Nanobody variants against a putative Se/S carrier protein-like domain

The target was a bacterial protein annotated as containing a putative Se/S carrier protein-like domain, and the sequence used may represent just one domain of it.

Target sequence: MVKEGDLVAIFHSIHRVMQAEKLLKQQRAEILLIPVPRQLTSDCGLAIRFAESDRDTVEAILAAAGLQAVETWRREGKGYRLLEGGNPGV

The binder was a nanobody of 118 residues, with this starting sequence: EVQLVESGGGLVQPGRSLTLSCAASGFTVEGNIMGWYRQAPGKQRELVAAILLESTYYADSVKGRFTISRDNAKNSIYLQMNSLRPEDTALYYCAAPLVIGGKLRIYWGQGTQVTVSS

Folding the sequences together gives this model.
């Protein structure tokens, strides 16, 4: 489901991820609500997947509504690279 | 058709203020998400501020110093930048994610340069 180079946004809250998904769909962003990939963790088990080319658009929409992702990861090979967010101590 | 035109950039001393303007055409700023981004040399572009209706967002690095606002009558948004620091030096872009022809795209202005230097 997550292609090479796609982004996965982590919210750690079922309420926030569902609100984010609803807002993004209303704005016609090309996103998909997915189970958190096995290599990643989230307190709520759900994440949002989108293409890297849509990153600025998705980020602007979420920021304007106060629904910024906590972490954003890029699919690379069999794993993921953290692009943004996360606790500095992780 | 969609056009965003930034203005108001310039060279200013640290601690001074500037107001950036973005005039929009081809769509109405009211009811749409609008944002200011900036890109410093050698850095990735970052979202600085965004506005939708009465809701606003600010990057941590500018909170308390920058204010985004909207004037629906002039179909424009603004970025009031106070207490400017050398770190604020960047090319500032106005942007709008819009659905046109059923497809969401982000539209960009040409950018206006802000340089904060002694």

The site lay mainly along a target helix running through Asp56, Thr57, Glu59, Ala60, Ile61, Ala63, Ala64 and Ala65, with Gln68 in the loop beyond and Gln27, Arg28 and Ala29 alongside. Numbering is sequential along each chain and follows no antibody scheme. All structures and changes in binding were computed, and none was measured.

The first candidate changed the binder's alanine 50 to leucine, in CDR2, and the predicted interaction with the target suffered badly. Ala50 had rested against target Ala64, whereas the leucine variant could not be placed with confidence. The likely reason was that this spot had room for a methyl group and little more.

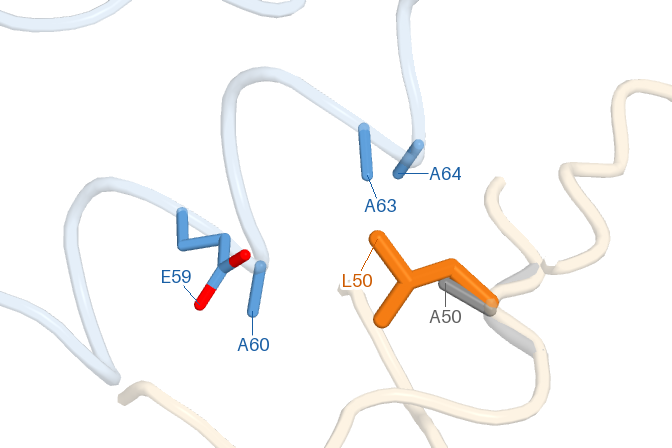
Alanine 50 to leucine, overlaid on the earlier pose, with the old side chain gray, the new one orange and target Glu59, Ala60, Ala63 and Ala64 blue. Only one of the repeated predictions is pictured each time, with dashes for its possible hydrogen bonds; only those that persist from model to model count as bonds in the text.

The candidate with isoleucine 106 to lysine, in CDR3, showed greatly reduced predicted binding. Ile106 had packed against target Asp56 and Thr57, and no reliable pose emerged with lysine. Although an aspartate lay nearby, burying a charged amine may have cost more than any pairing could repay.

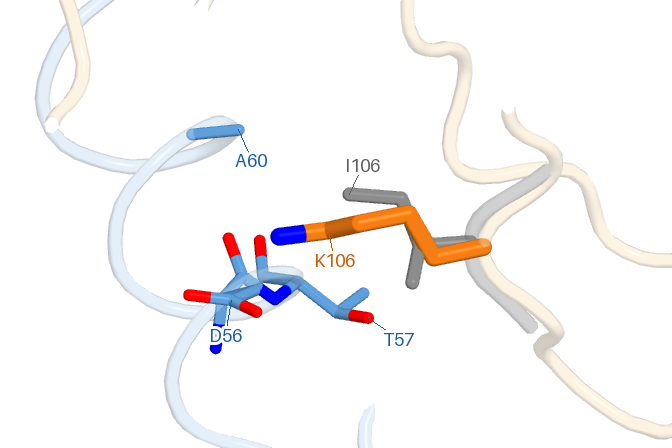
Isoleucine 106 to lysine, overlaid on the earlier pose beside target Asp56, Thr57 and Ala60.

With isoleucine 33 to asparagine, in CDR1, computed affinity was far lower than for the starting design. Ile33 had lain against target Ile61 and Ala64, a nonpolar patch that probably offered an amide few hydrogen-bond partners. The variant's placement was uncertain, and the starting sequence remained the best design so far.

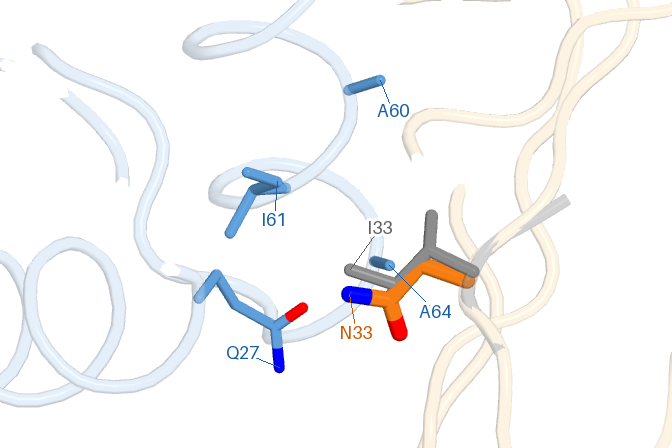
Isoleucine 33 to asparagine, overlaid on the earlier pose beside target Gln27, Ala60, Ile61 and Ala64.

The binder was next altered from isoleucine 33 to valine, and its modelled grip tightened. Val33 kept the contacts with target Ile61 and Ala64 and added Ala60, while binder Ser55 gained a hydrogen bond to the backbone of Ala64. Valine is branched and nonpolar like isoleucine but one carbon smaller, which may have let the helix settle closer. The mutation was carried forward.

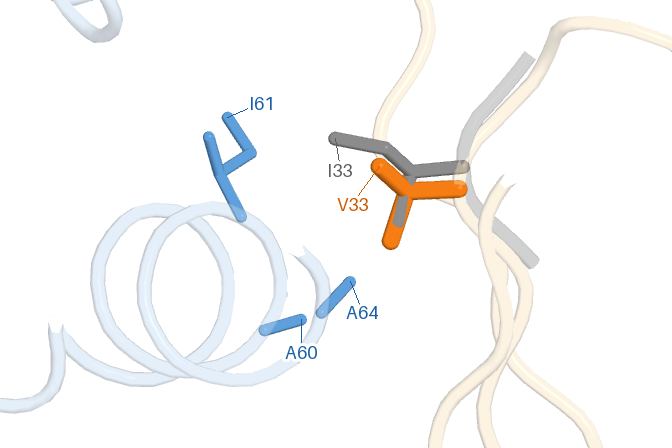
Isoleucine 33 to valine, with target Ala60, Ile61 and Ala64.

When serine 55 to alanine was put into CDR2 of that design, predicted affinity fell. Without the hydroxyl, the hydrogen bond to the backbone of target Ala64 gave way to a glancing contact, and binder Val33 also lost its packing on target Ile61. The bond seemed to help seat the neighboring nonpolar contacts. Serine stayed.

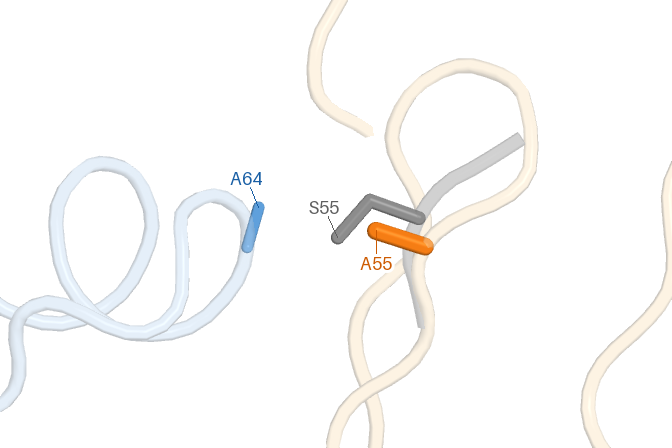
Serine 55 to alanine, next to target Ala64.

Changing tyrosine 57 to methionine, also in CDR2, sharply lowered computed binding. Tyr57 had packed on target Ala63 and Gln68, where the helix runs into a loop. Methionine yielded no trustworthy pose, suggesting that a flexible chain could not stand in for the broad, rigid ring.

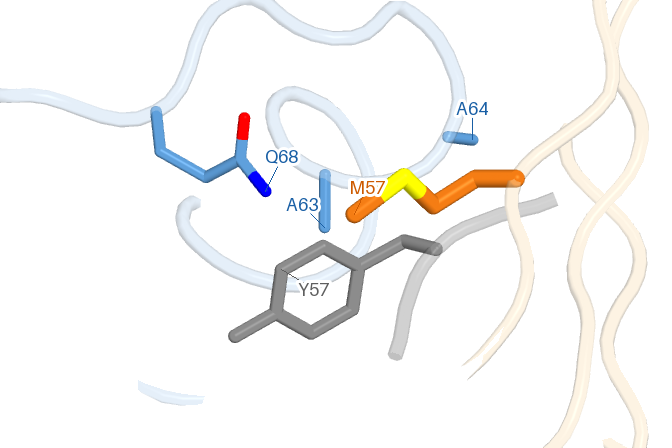
Tyrosine 57 to methionine, with target Ala63, Ala64 and Gln68.

The predicted interaction benefited from leucine 52 to arginine, another CDR2 mutation. Both side chains only grazed target Ala64, so the contacts did not explain the gain. One possibility was that a polar residue suited this marginal position better than a greasy one. Arg52 joined Val33 in the best design so far.

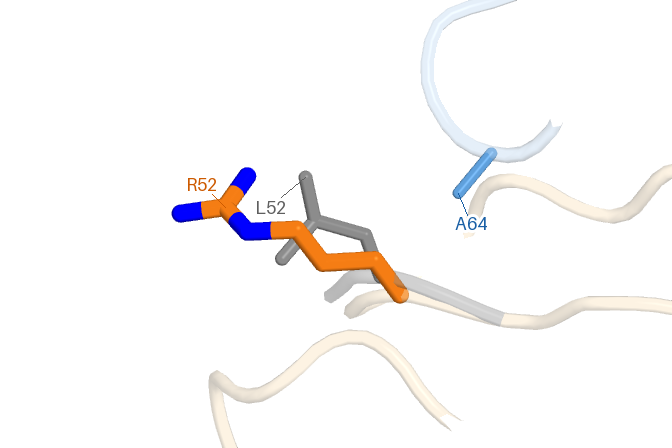
Leucine 52 to arginine, next to target Ala64.

Tyrosine 57 to methionine was then tried on this new background, and the candidate showed much weaker predicted binding. Replacing the ring that met target Ala63 and Gln68 again left the complex poorly defined. Whatever Arg52 contributed, it did not make up for the tyrosine.

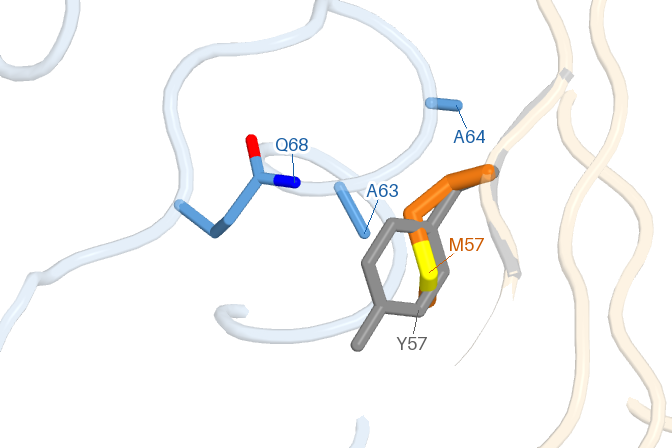
Tyrosine 57 to methionine, overlaid on the earlier pose beside target Ala63, Ala64 and Gln68.

For arginine 52 to phenylalanine, computed affinity was far below that of the best design so far. Phe52 packed against target Ala64, which arginine had only brushed, but binder Ser55 lost its hydrogen bond to that residue's backbone. The ring may have crowded out a more valuable interaction than it supplied. Arginine was retained.

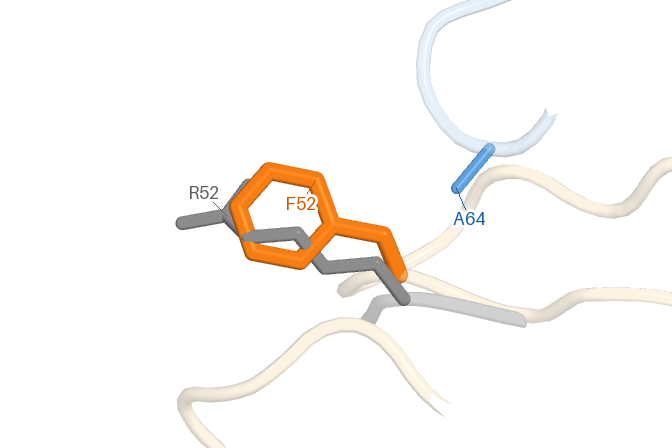
Arginine 52 to phenylalanine, next to target Ala64.

Mutating proline 97 to tryptophan, in CDR3, greatly loosened the modelled grip. Pro97 had sat against target Ile61, and the tryptophan variant found no dependable placement. The indole was probably too large for the space, and losing proline's backbone constraint may also have reshaped the loop.

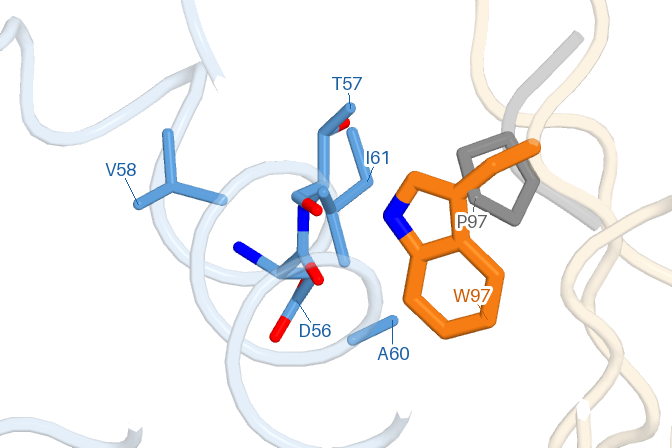
Proline 97 to tryptophan, overlaid on the earlier pose beside target Asp56, Thr57, Val58, Ala60 and Ile61.

When glycine 102 to glutamine was introduced in CDR3, predicted affinity held about level. Gly102 had made a hydrogen bond through its backbone to target Arg28, while Gln102 packed against that arginine instead. The exchange appeared roughly even, and glycine was kept.

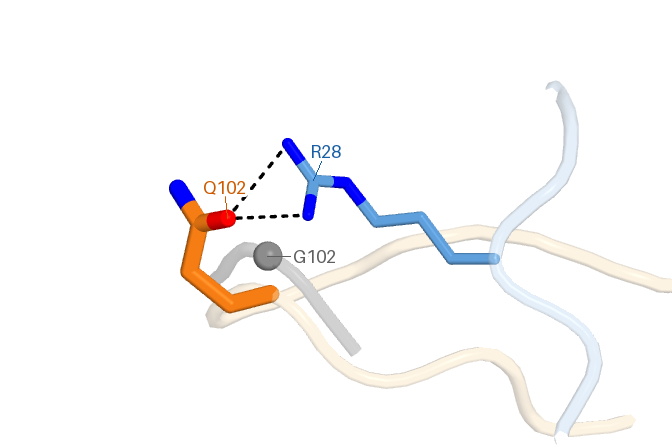
Glycine 102 to glutamine, next to target Arg28.

Back in CDR2, tyrosine 57 to arginine lowered computed binding steeply. No convincing pose replaced the one with tyrosine against target Ala63 and Gln68. Neither a nonpolar nor a charged flexible chain had served here, which pointed to the shape of the ring as important.

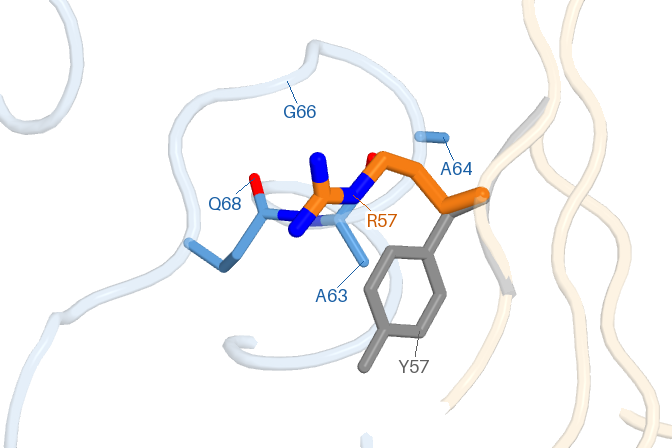
Tyrosine 57 to arginine, overlaid on the earlier pose beside target Ala63, Ala64, Gly66 and Gln68.

With isoleucine 106 to methionine, in CDR3, the predicted interaction benefited. Met106 packed on target Asp56 and Thr57 as isoleucine had, and binder Pro97 gained contact with Thr57. In the binder's framework, Tyr37 stopped packing on target Asp56, as did Leu47 on target Glu59. The unbranched chain may have let CDR3 fit the helix better, though these mixed changes did not settle the cause. The mutation was carried forward with Val33 and Arg52.

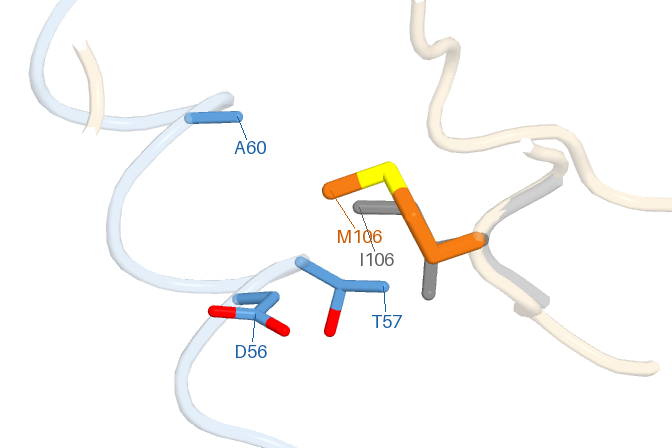
Isoleucine 106 to methionine, with target Asp56, Thr57 and Ala60.

The candidate with arginine 105 to lysine, in CDR3, showed essentially unchanged predicted binding. Either residue made only slight contact with target Thr57, and the positive charge was preserved. Binder Leu47 regained its packing on target Glu59 without evident benefit, and the mutation was not adopted.

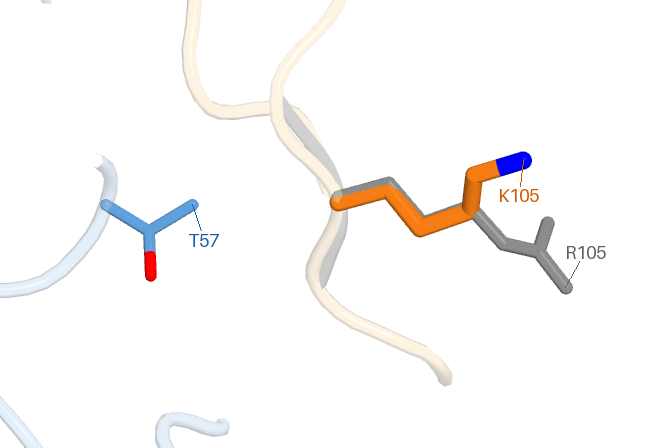
Arginine 105 to lysine, next to target Thr57.

For the adjacent leucine 104 to methionine, computed affinity was lower than for the best design so far. Leu104 had bridged target Arg28 and Ala29 in the loop and Thr57 and Ile61 on the helix. Met104 kept the latter pair but traded the loop contacts for target Gln27, while binder Tyr37 regained packing on target Asp56. Leucine's forked tip seemed to fill the space between loop and helix better, and it stayed.

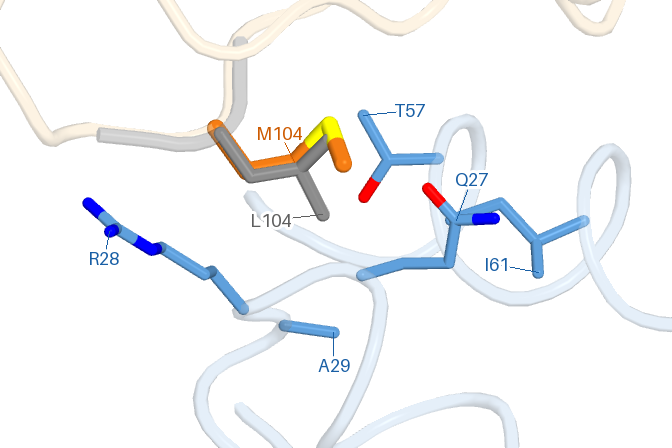
Leucine 104 to methionine, with target Gln27, Arg28, Ala29, Thr57 and Ile61.

The binder was then altered from methionine 106 to serine, which loosened its modelled grip. Ser106 formed a hydrogen bond to target Thr57 in place of the packing on Asp56 and Thr57, and binder Pro97 lost its own contact with Thr57. Binder Tyr37 and Leu47 again packed on target Asp56 and Glu59, respectively. These gains apparently could not replace the nonpolar bulk, and methionine was retained.

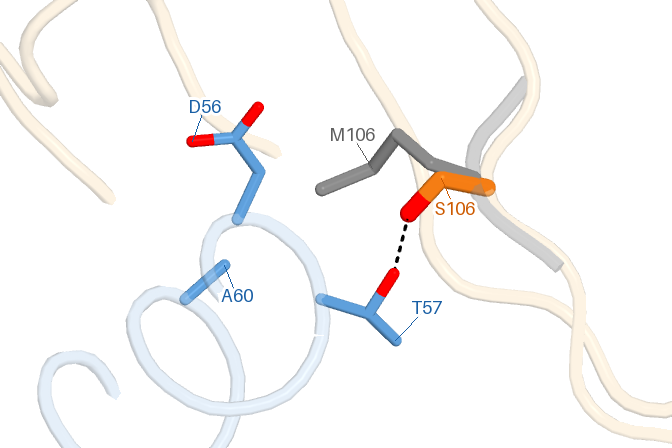
Methionine 106 to serine, with target Asp56, Thr57 and Ala60.

When arginine 52 to glutamine was put into CDR2, predicted affinity stayed about the same. Glutamine skimmed target Ala64 as arginine had, and binder Leu47 picked up contact with target Glu59. This suggested that polarity mattered more than positive charge at position 52. Arg52 remained in place.

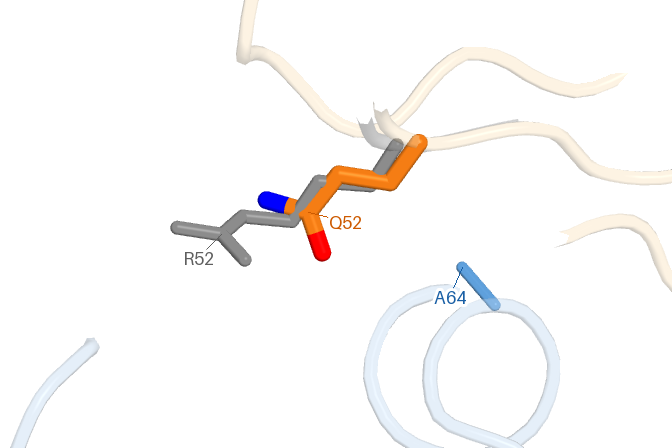
Arginine 52 to glutamine, next to target Ala64.

In CDR1, glutamate 30 to serine kept computed binding roughly steady. Neither residue had a lasting contact with the target, which probably explained why removing the charge mattered so little. The mutation was not kept.

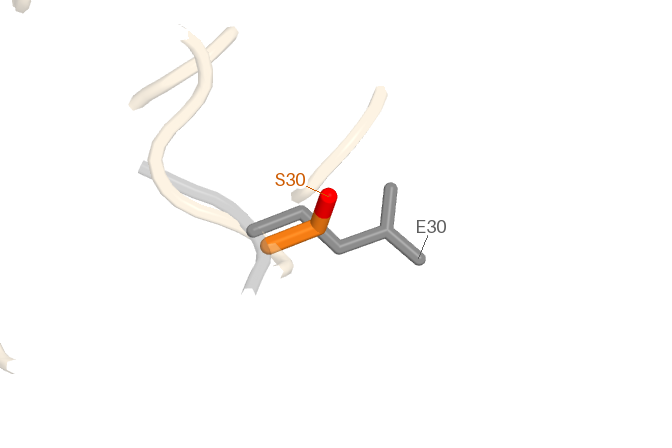
Glutamate 30 to serine, with no target residue near enough to be drawn.

The best design overall combined isoleucine 33 to valine, leucine 52 to arginine and isoleucine 106 to methionine. It was predicted to bind far better than the starting design, and its interface was modelled with confidence.

Final sequence: EVQLVESGGGLVQPGRSLTLSCAASGFTVEGNVMGWYRQAPGKQRELVAAIRLESTYYADSVKGRFTISRDNAKNSIYLQMNSLRPEDTALYYCAAPLVIGGKLRMYWGQGTQVTVSS

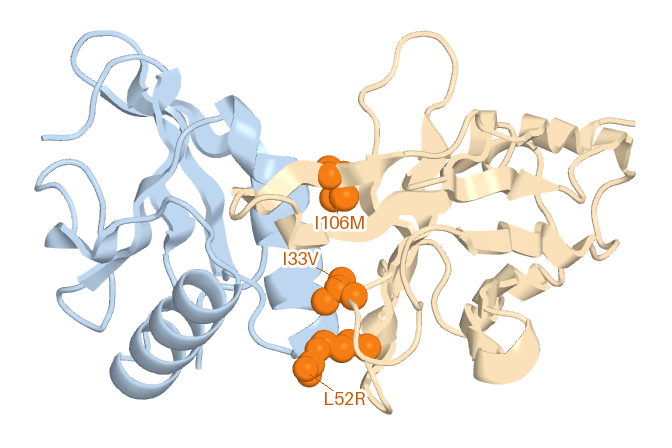
The whole final complex, with the target pale blue, the binder pale orange and the side chains that differ from the start as orange spheres.

Taken together, the predictions favored closely sized nonpolar side chains against the target's alanine-rich helix. Binder Val33 covered target Ala60, Ile61 and Ala64, binder Ala50 met Ala64, and binder Pro97 met Thr57 and Ile61. In CDR3 they also favored branched Leu104 between the target's loop and helix, and long, nonpolar Met106 over target Asp56 and Thr57. In CDR2 they favored the Tyr57 ring against target Ala63 and Gln68, the Ser55 hydroxyl bonded to the target backbone, and a polar residue such as arginine or glutamine at position 52.

Several other binder residues contributed contacts but were never varied. Val99 packed on target Arg28, and target Asp56 received a salt bridge from Arg45, a hydrogen bond to its backbone from Tyr37 and packing from Trp108. Binder positions 30, 102 and 105 each tolerated the one substitution tried. The predictions argued against added bulk at 50 or 97, a polar residue at 33, a charged or small polar residue at 106, a hydrophobic residue at 52, methionine at 104, and the loss of either the Ser55 hydroxyl or the Tyr57 ring.